# Side-chain substitutions in a nanobody against a DUF4186 protein

A glutamate on one helix of the target sat in the middle of the site, with aliphatic, aromatic and hydroxyl-bearing side chains of the nanobody gathered around it. The target was the DUF4186 domain-containing protein of Methanococcus maripaludis, and the site ran from its N-terminus across neighbouring helices. All structures and outcomes here were computed rather than measured, and real binding may differ.

Target sequence: MDISDYKKYKEIYKKLMKSEFRAKFQLNNQDKEYIKNKGINKIQNHAFEFLNTRIKPGFIKNDGKQTPMKGHPVFIAQHATATCCRGCIQKWHKFPKNKELTDEEVEYLVGLVMFWINIQMMD

Starting nanobody: QLQLVESGGGLVQAGGSLRLSCTASGFAITMGWFRQGPGKEREFVASISVLYGKTYYADSVKGRFTISRDNAKNTLYLQMNSLKSEDTAVYYCAASHLTGLISLSNVDYWGKGTRVTVSS

Structure prediction before any mutation:
Amino acid sequence: MDISDYKKYKEIYKKLMKSEFRAKFQLNNQDKEYIKNKGINKIQNHAFEFLNTRIKPGFIKNDGKQTPMKGHPVFIAQHATATCCRGCIQKWHKFPKNKELTDEEVEYLVGLVMFWINIQMMD
Amino acid sequence: QLQLVESGGGLVQAGGSLRLSCTASGFAITMGWFRQGPGKEREFVASISVLYGKTYYADSVKGRFTISRDNAKNTLYLQMNSLKSEDTAVYYCAASHLTGLISLSNVDYWGKGTRVTVSS
Repeated sequence: MDISDYKKYKEIYKKLMKSEFRAKFQLNNQDKEYIKNKGINKIQNHAFEFLNTRIKPGFIKNDGKQTPMKGHPVFIAQHATATCCRGCIQKWHKFPKNKELTDEEVEYLVGLVMFWINIQMMD
Repeated sequence: QLQLVESGGGLVQAGGSLRLSCTASGFAITMGWFRQGPGKEREFVASISVLYGKTYYADSVKGRFTISRDNAKNTLYLQMNSLKSEDTAVYYCAASHLTGLISLSNVDYWGKGTRVTVSS
């Protein structure tokens, strides 16, 4: 079956919103203004940099603490989408920890982060 | 929503070159070009991964066409060299949230198209 990642994002988004912890994350007005001022393409590049450098490696000394709880709007999105650490990624997205993520897996996770941000910006 | 605006189409002699552009107004994971010749179905031409820059080409255009992207301008390009009459088509910019090679069934956004006519 040929399924776009957009359909997959809708499905996982519904599951994430059933989690009390994941559902509580929201972008505030300052986060939204930051995104508007930077532009969505630049925010996507930030998300890629964070995931490609902090999440992609197969060995992470402090797994579970790679993503700050606040600061950049992408960090908030990562916690909302369970893309914040390799343990969360294995649990929610089924990409095994203890091996480097593939380029395709990183692209998927970046896309999910941006999907969530886009929903927040429509509010 | 993502909006795609193509430009650069026109009339060109066989053996000539043309460069198509497509400006995007949002995010995508893959961007690409499809084309539809007279009386034919729309077909894949080329695609590029936005984040890693991996490229994919239909066999009919390999070695003649080059896809590229300018991240700063959020603009997709198709450099078409050694054009043949068979390349005559309306060329459509396409974008997808799918990783890797995109297919007609999983394109999320289409441009309105730009016409390329290759004369002998």

Numbering is sequential along each chain and follows no antibody scheme, with the central glutamate at target position 107. Each trial made one substitution in the reference, meaning the best design up to that point.

Trial 1. I29Y was expected to weaken the complex greatly. Binder I29 had rested against target E107 and G111, whereas the tyrosine variant could not be placed reliably on the target. A glycine lets a neighbour come close to the helix backbone, and there was probably too little room there for an aromatic ring.

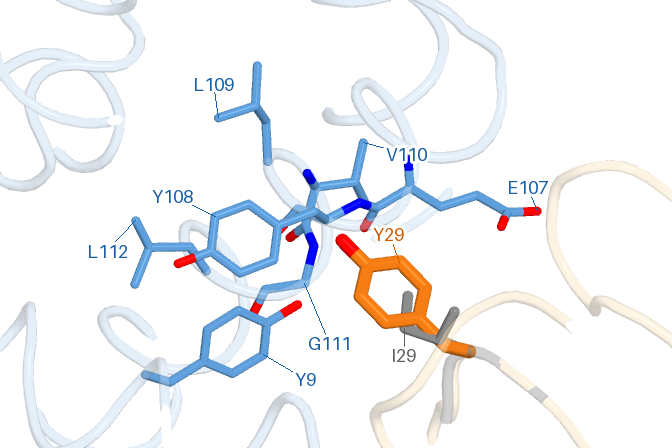
I29Y laid onto the reference pose, with the old side chain in gray, the new one in orange and target residues including Y9, E107 and G111 in blue. The close-ups each come from a single predicted structure, whose polar contacts are dashed; a bond that most other predictions lack is treated as absent in the text.

Trial 2. With L98K in place, predicted binding rose. The leucine had lain against target S4; the lysine kept that contact and formed a salt bridge with target D2. Binder S105, N106 and D108 also engaged target D2, I3 and S4, respectively, although binder K54 lost its salt bridges to target D103 and E104. A polar side chain seemed to suit the acidic N-terminus better than leucine, and L98K was carried forward.

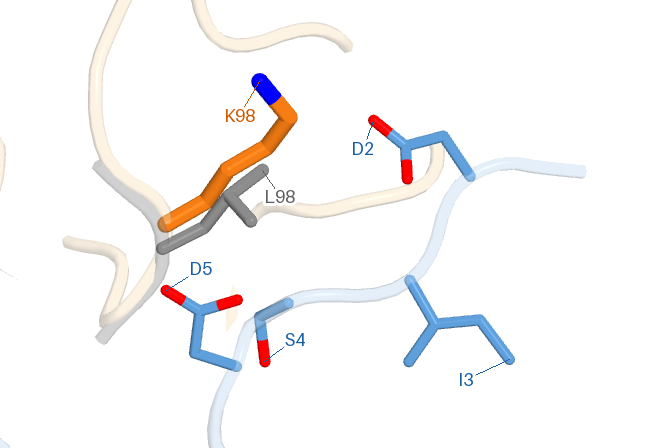
L98K beside target D2, I3, S4 and D5.

Trial 3. The short version for N106K was a prediction of worse binding. The asparagine had sat against target I3 and S4, but the lysine found no lasting partner. The bridge from binder K98 to target D2 disappeared, and target N41 exchanged hydrogen bonds with binder R69 and N71 for one with binder N74. Extra positive charge near the N-terminus was apparently no benefit in itself.

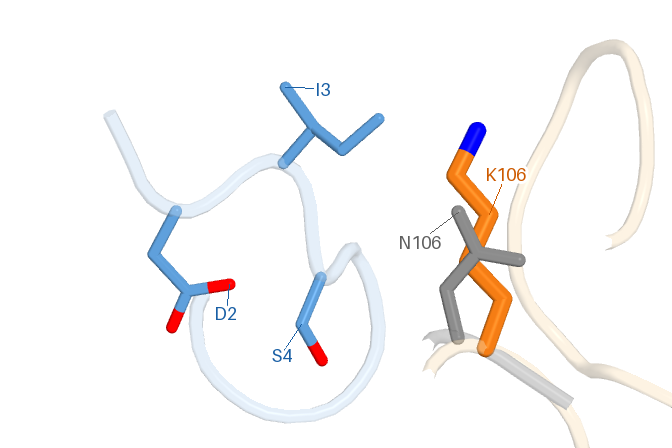
N106K near target D2, I3 and S4.

Trial 4. L51I was predicted to destabilize the complex severely. Binder L51 had nestled among target Q44, F48, E107 and V110, and its isomer gave no dependable binding mode. Size and hydrophobicity hardly changed, so shape was the likely cause: isoleucine branches closer to the backbone and fills space differently.

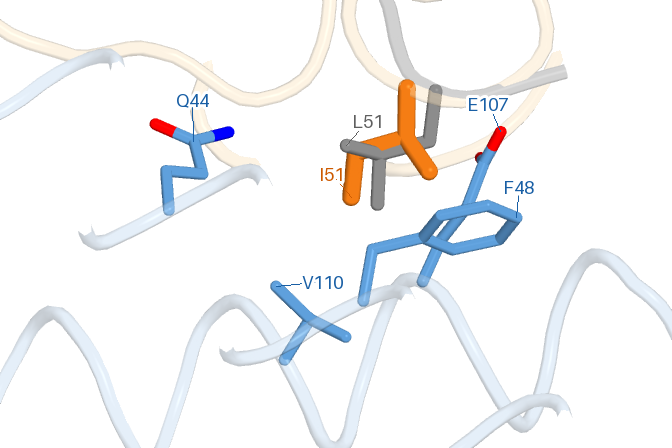
L51I among target Q44, F48, E107 and V110.

Trial 5. With S49I, modelled binding fell sharply. The serine had hydrogen-bonded to target E107, and after the substitution the nanobody's placement became uncertain. Isoleucine presumably took a partner away from the carboxylate while crowding it with hydrocarbon.

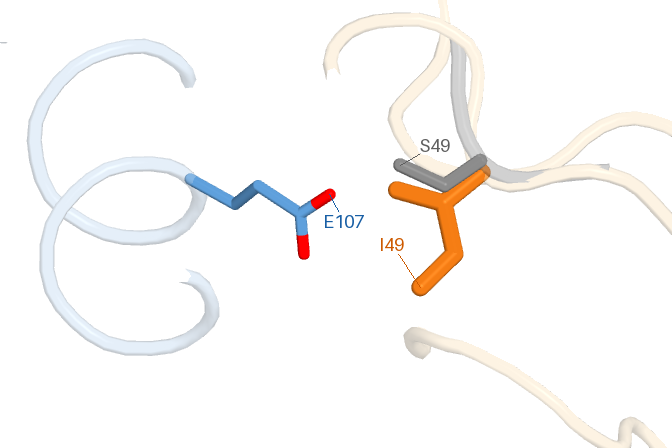
S49I laid onto the reference pose beside target E107.

Trial 6. For I29N, the predicted result was worse binding. The asparagine made a hydrogen bond to target Y9 but gave up the isoleucine's contacts with target E107 and G111, and binder K98 lost its bridge to target D2. Taken with the tyrosine result, this suggested a position suited to a medium-sized nonpolar side chain.

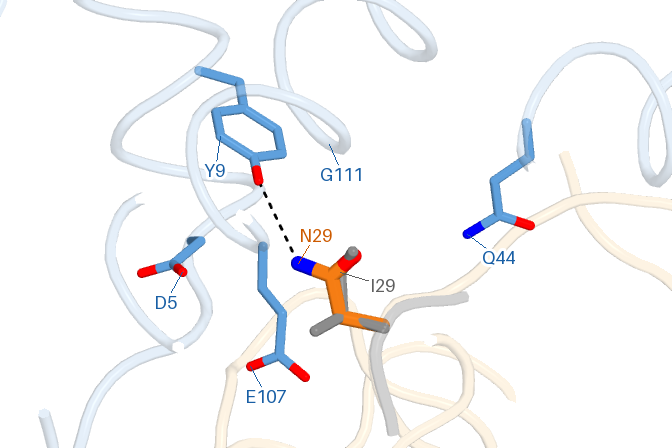
I29N with target Y9, E107 and G111.

Trial 7. F27I was expected to strengthen the complex. The phenylalanine had lain on target M114 and N118; the isoleucine kept M114 and otherwise turned to target I40, N41 and Q44. Binder R69, N71 and N74 let go of target N41, while binder Y52 settled against target N52. The smaller, branched side chain probably fitted better between the helices, and F27I joined L98K in the reference.

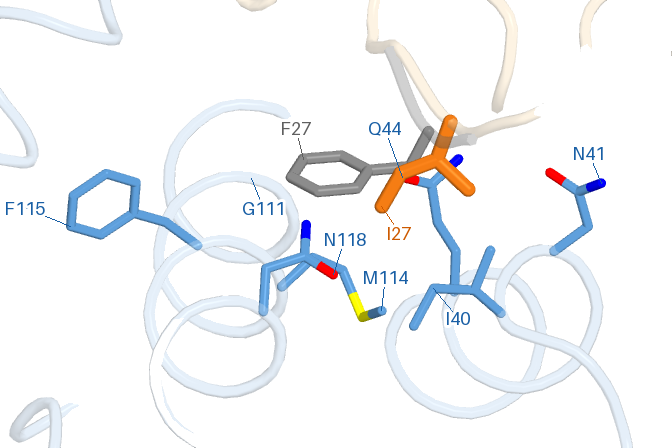
F27I among target I40, N41, Q44, M114 and N118.

Trial 8. With S96D in place, computed binding dropped steeply. Binder S96 had no persistent contact with the target, and the variant had no well-defined pose, so the contacts did not explain the loss. An added carboxylate may have been unwelcome near the acidic N-terminus, or may have disturbed the binder's own loop.

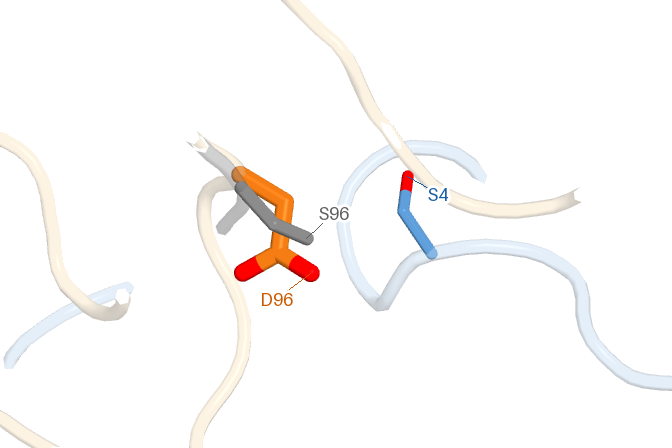
S96D laid onto the reference pose near target S4.

Trial 9. K98S, in short, was predicted to improve binding. In the current reference, binder K98 no longer bridged to target D2 and only grazed target I3, S4 and D5. The serine made a hydrogen bond to the backbone of target D5, and a short, anchored side chain plausibly served better than a long, loose one. The reference now carried F27I+L98S relative to the start.

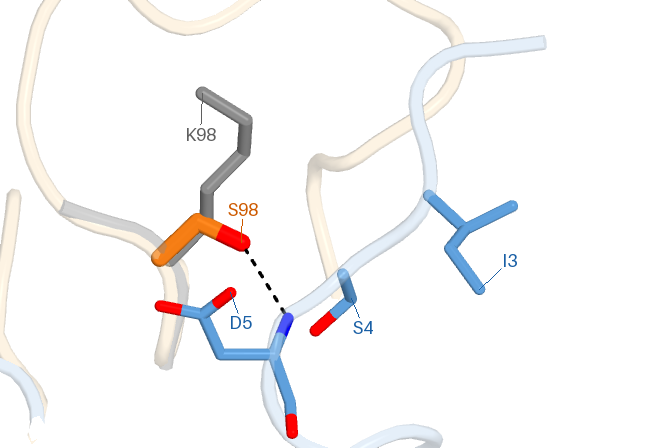
K98S beside target I3, S4 and D5.

Trial 10. I27N was expected to weaken the complex substantially. The isoleucine had fitted against target I40, N41, Q44 and M114, and no convincing arrangement emerged with asparagine. Since phenylalanine had also been tolerated and asparagine is close to isoleucine in size, the loss of nonpolar surface was the likelier cause.

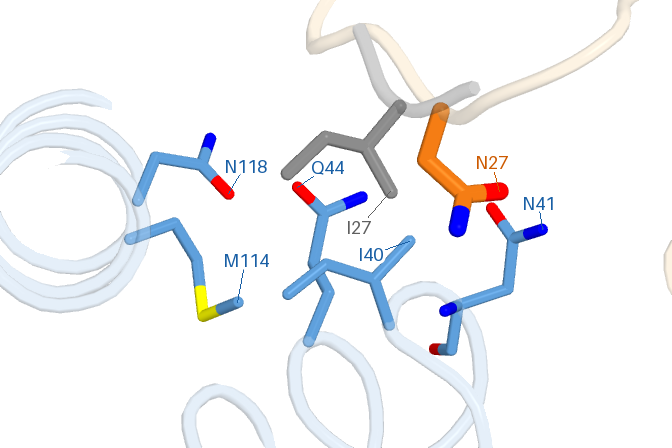
I27N laid onto the reference pose near target I40, N41, Q44 and M114.

Trial 11. With K54L, predicted binding fell a long way. In this reference binder K54 again lay against target D103 and formed a salt bridge with it; the leucine variant had no settled position on the target. Leucine can mimic the lysine's hydrocarbon stem but lacks its charge, which this acidic patch appeared to favor.

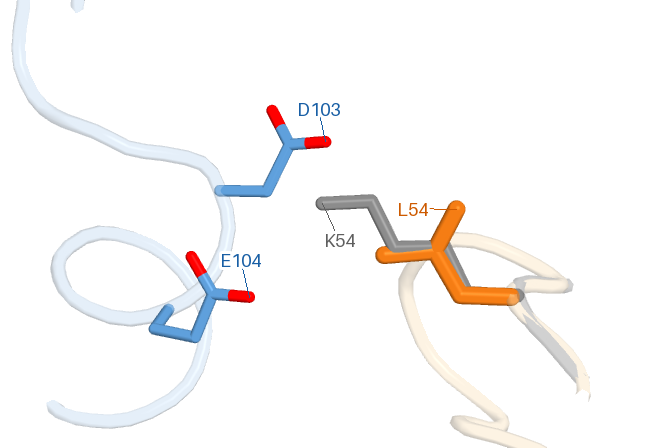
K54L laid onto the reference pose beside target D103 and E104.

Trial 12. For G100S, the expected outcome was worse binding. The glycine had only brushed target E107, and the serine made no stable contact, although binder S98 gained contact with target D5. These small changes did not account for the result. The loop may have needed a backbone conformation that glycine adopts more easily.

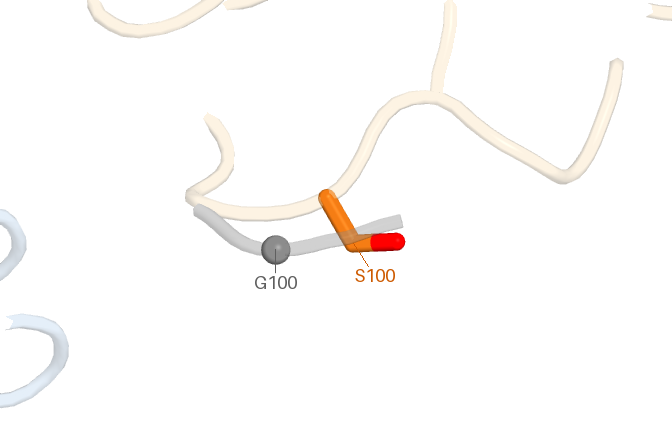
G100S, with no target residue close enough to be drawn.

Trial 13. Y52E was predicted to leave the complex far weaker. The tyrosine had lain against target F48, N52, D103, V106 and E107 and hydrogen-bonded to target N52 and K56. The glutamate variant could not be positioned with confidence, probably because it removed the broad ring and brought negative charge next to the target's carboxylates.

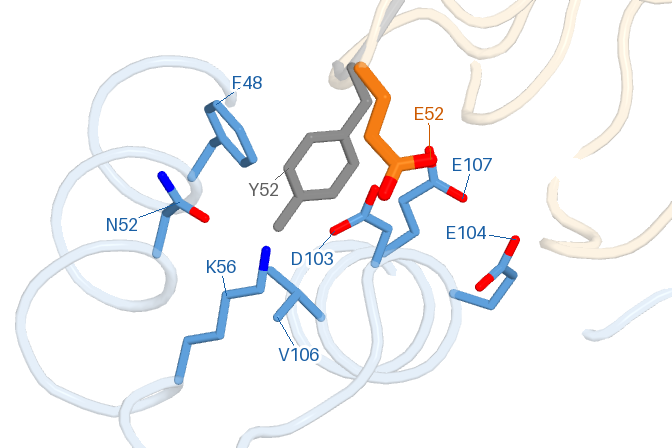
Y52E laid onto the reference pose among target F48, N52, K56, D103, V106 and E107.

Trial 14. With L51Y in place, modelled binding fell heavily. The tyrosine still touched target F48 and made hydrogen bonds to target Q44 and N45, but lost the leucine's contacts with target E107 and V110. Binder I27 left target I40 and M114 while gaining a backbone hydrogen bond to target N41, and binder A28 lost its own to target Q44. The ring seemed too large for the leucine's seat, and the new hydrogen bonds did not make up for the disturbed packing.

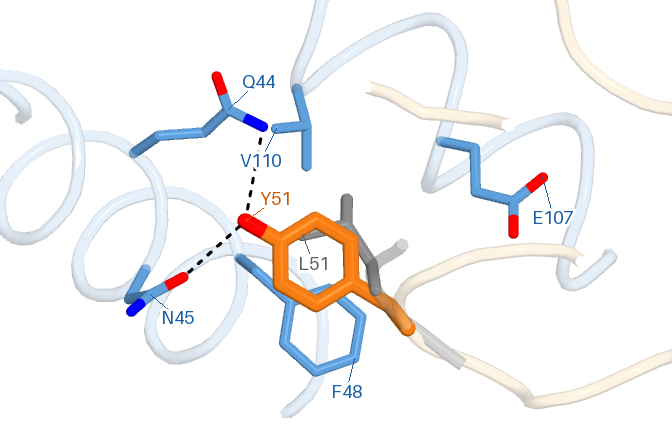
L51Y among target Q44, N45, F48, E107 and V110.

Trial 15. For L51Q, the expectation was much worse binding. Leucine's snug fit by target F48 and V110 gave way to an uncertain pose. Glutamine is flexible and not much larger, so its polar amide was probably the difficulty in this partly hydrophobic recess.

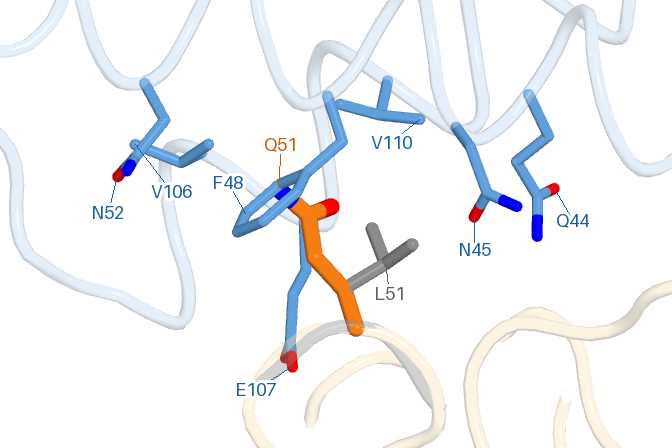
L51Q laid onto the reference pose near target Q44, F48, E107 and V110.

Trial 16. G26I was expected to weaken the complex greatly. The glycine had made only glancing contact with target N41, too little to explain why the variant lacked a reliable binding mode. A bulky side chain may have clashed there or reshaped the loop carrying binder I27.

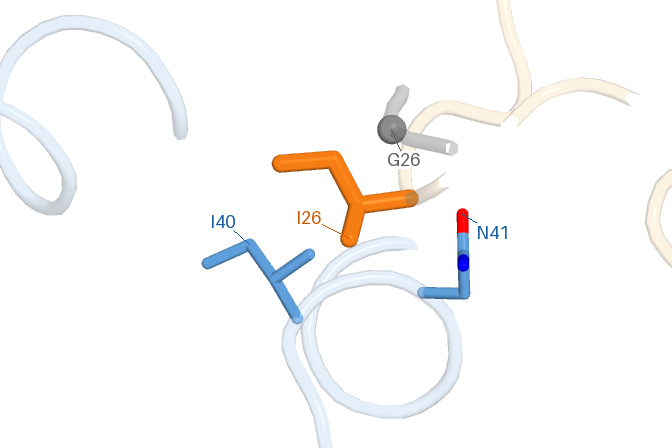
G26I laid onto the reference pose beside target I40 and N41.

Trial 17. With S49T in place, predicted binding stayed about level. Threonine preserved the hydrogen bond to target E107 and added some packing against it, while binder S98 gained contact with target D5. Set beside S49I, this suggested that the hydroxyl mattered and an extra methyl was merely tolerated. The reference kept its serine.

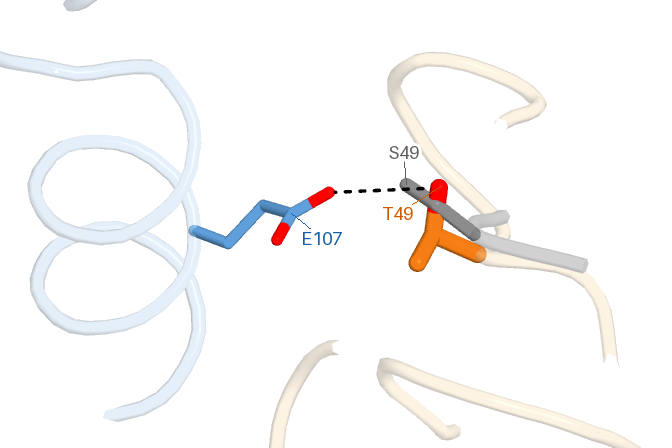
S49T beside target E107.

The best design overall was the one from trial 9, F27I+L98S relative to the start. It was predicted to bind far better than the starting nanobody, and its interface was modelled with confidence.

Final nanobody: QLQLVESGGGLVQAGGSLRLSCTASGIAITMGWFRQGPGKEREFVASISVLYGKTYYADSVKGRFTISRDNAKNTLYLQMNSLKSEDTAVYYCAASHSTGLISLSNVDYWGKGTRVTVSS

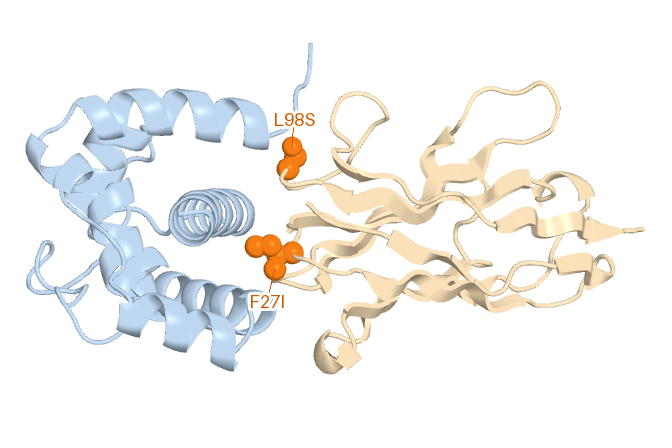
The whole final complex, with the target in pale blue, the binder in pale orange and the side chains that differ from the start as orange spheres.

On the target's helices, the predictions favored closely fitted nonpolar side chains: binder L51 against target F48 and V110, binder I27 between target I40 and M114, and binder I29 against target E107, with binder Y52 supplying both a ring and hydrogen bonds. At the acidic surfaces they favored polar partners, namely serine or threonine at binder position 49 for target E107, lysine at binder position 54 for target D103, and serine at binder position 98 for the backbone of target D5. Within the binder, they disfavored polar amides at 27, 29 and 51, tyrosine at 29 and 51, and even isoleucine at 51. They also argued against acidic residues at 52 and 96, hydrocarbon side chains at 49 and 54, lysine at 106, and the replacements tried for glycines 26 and 100.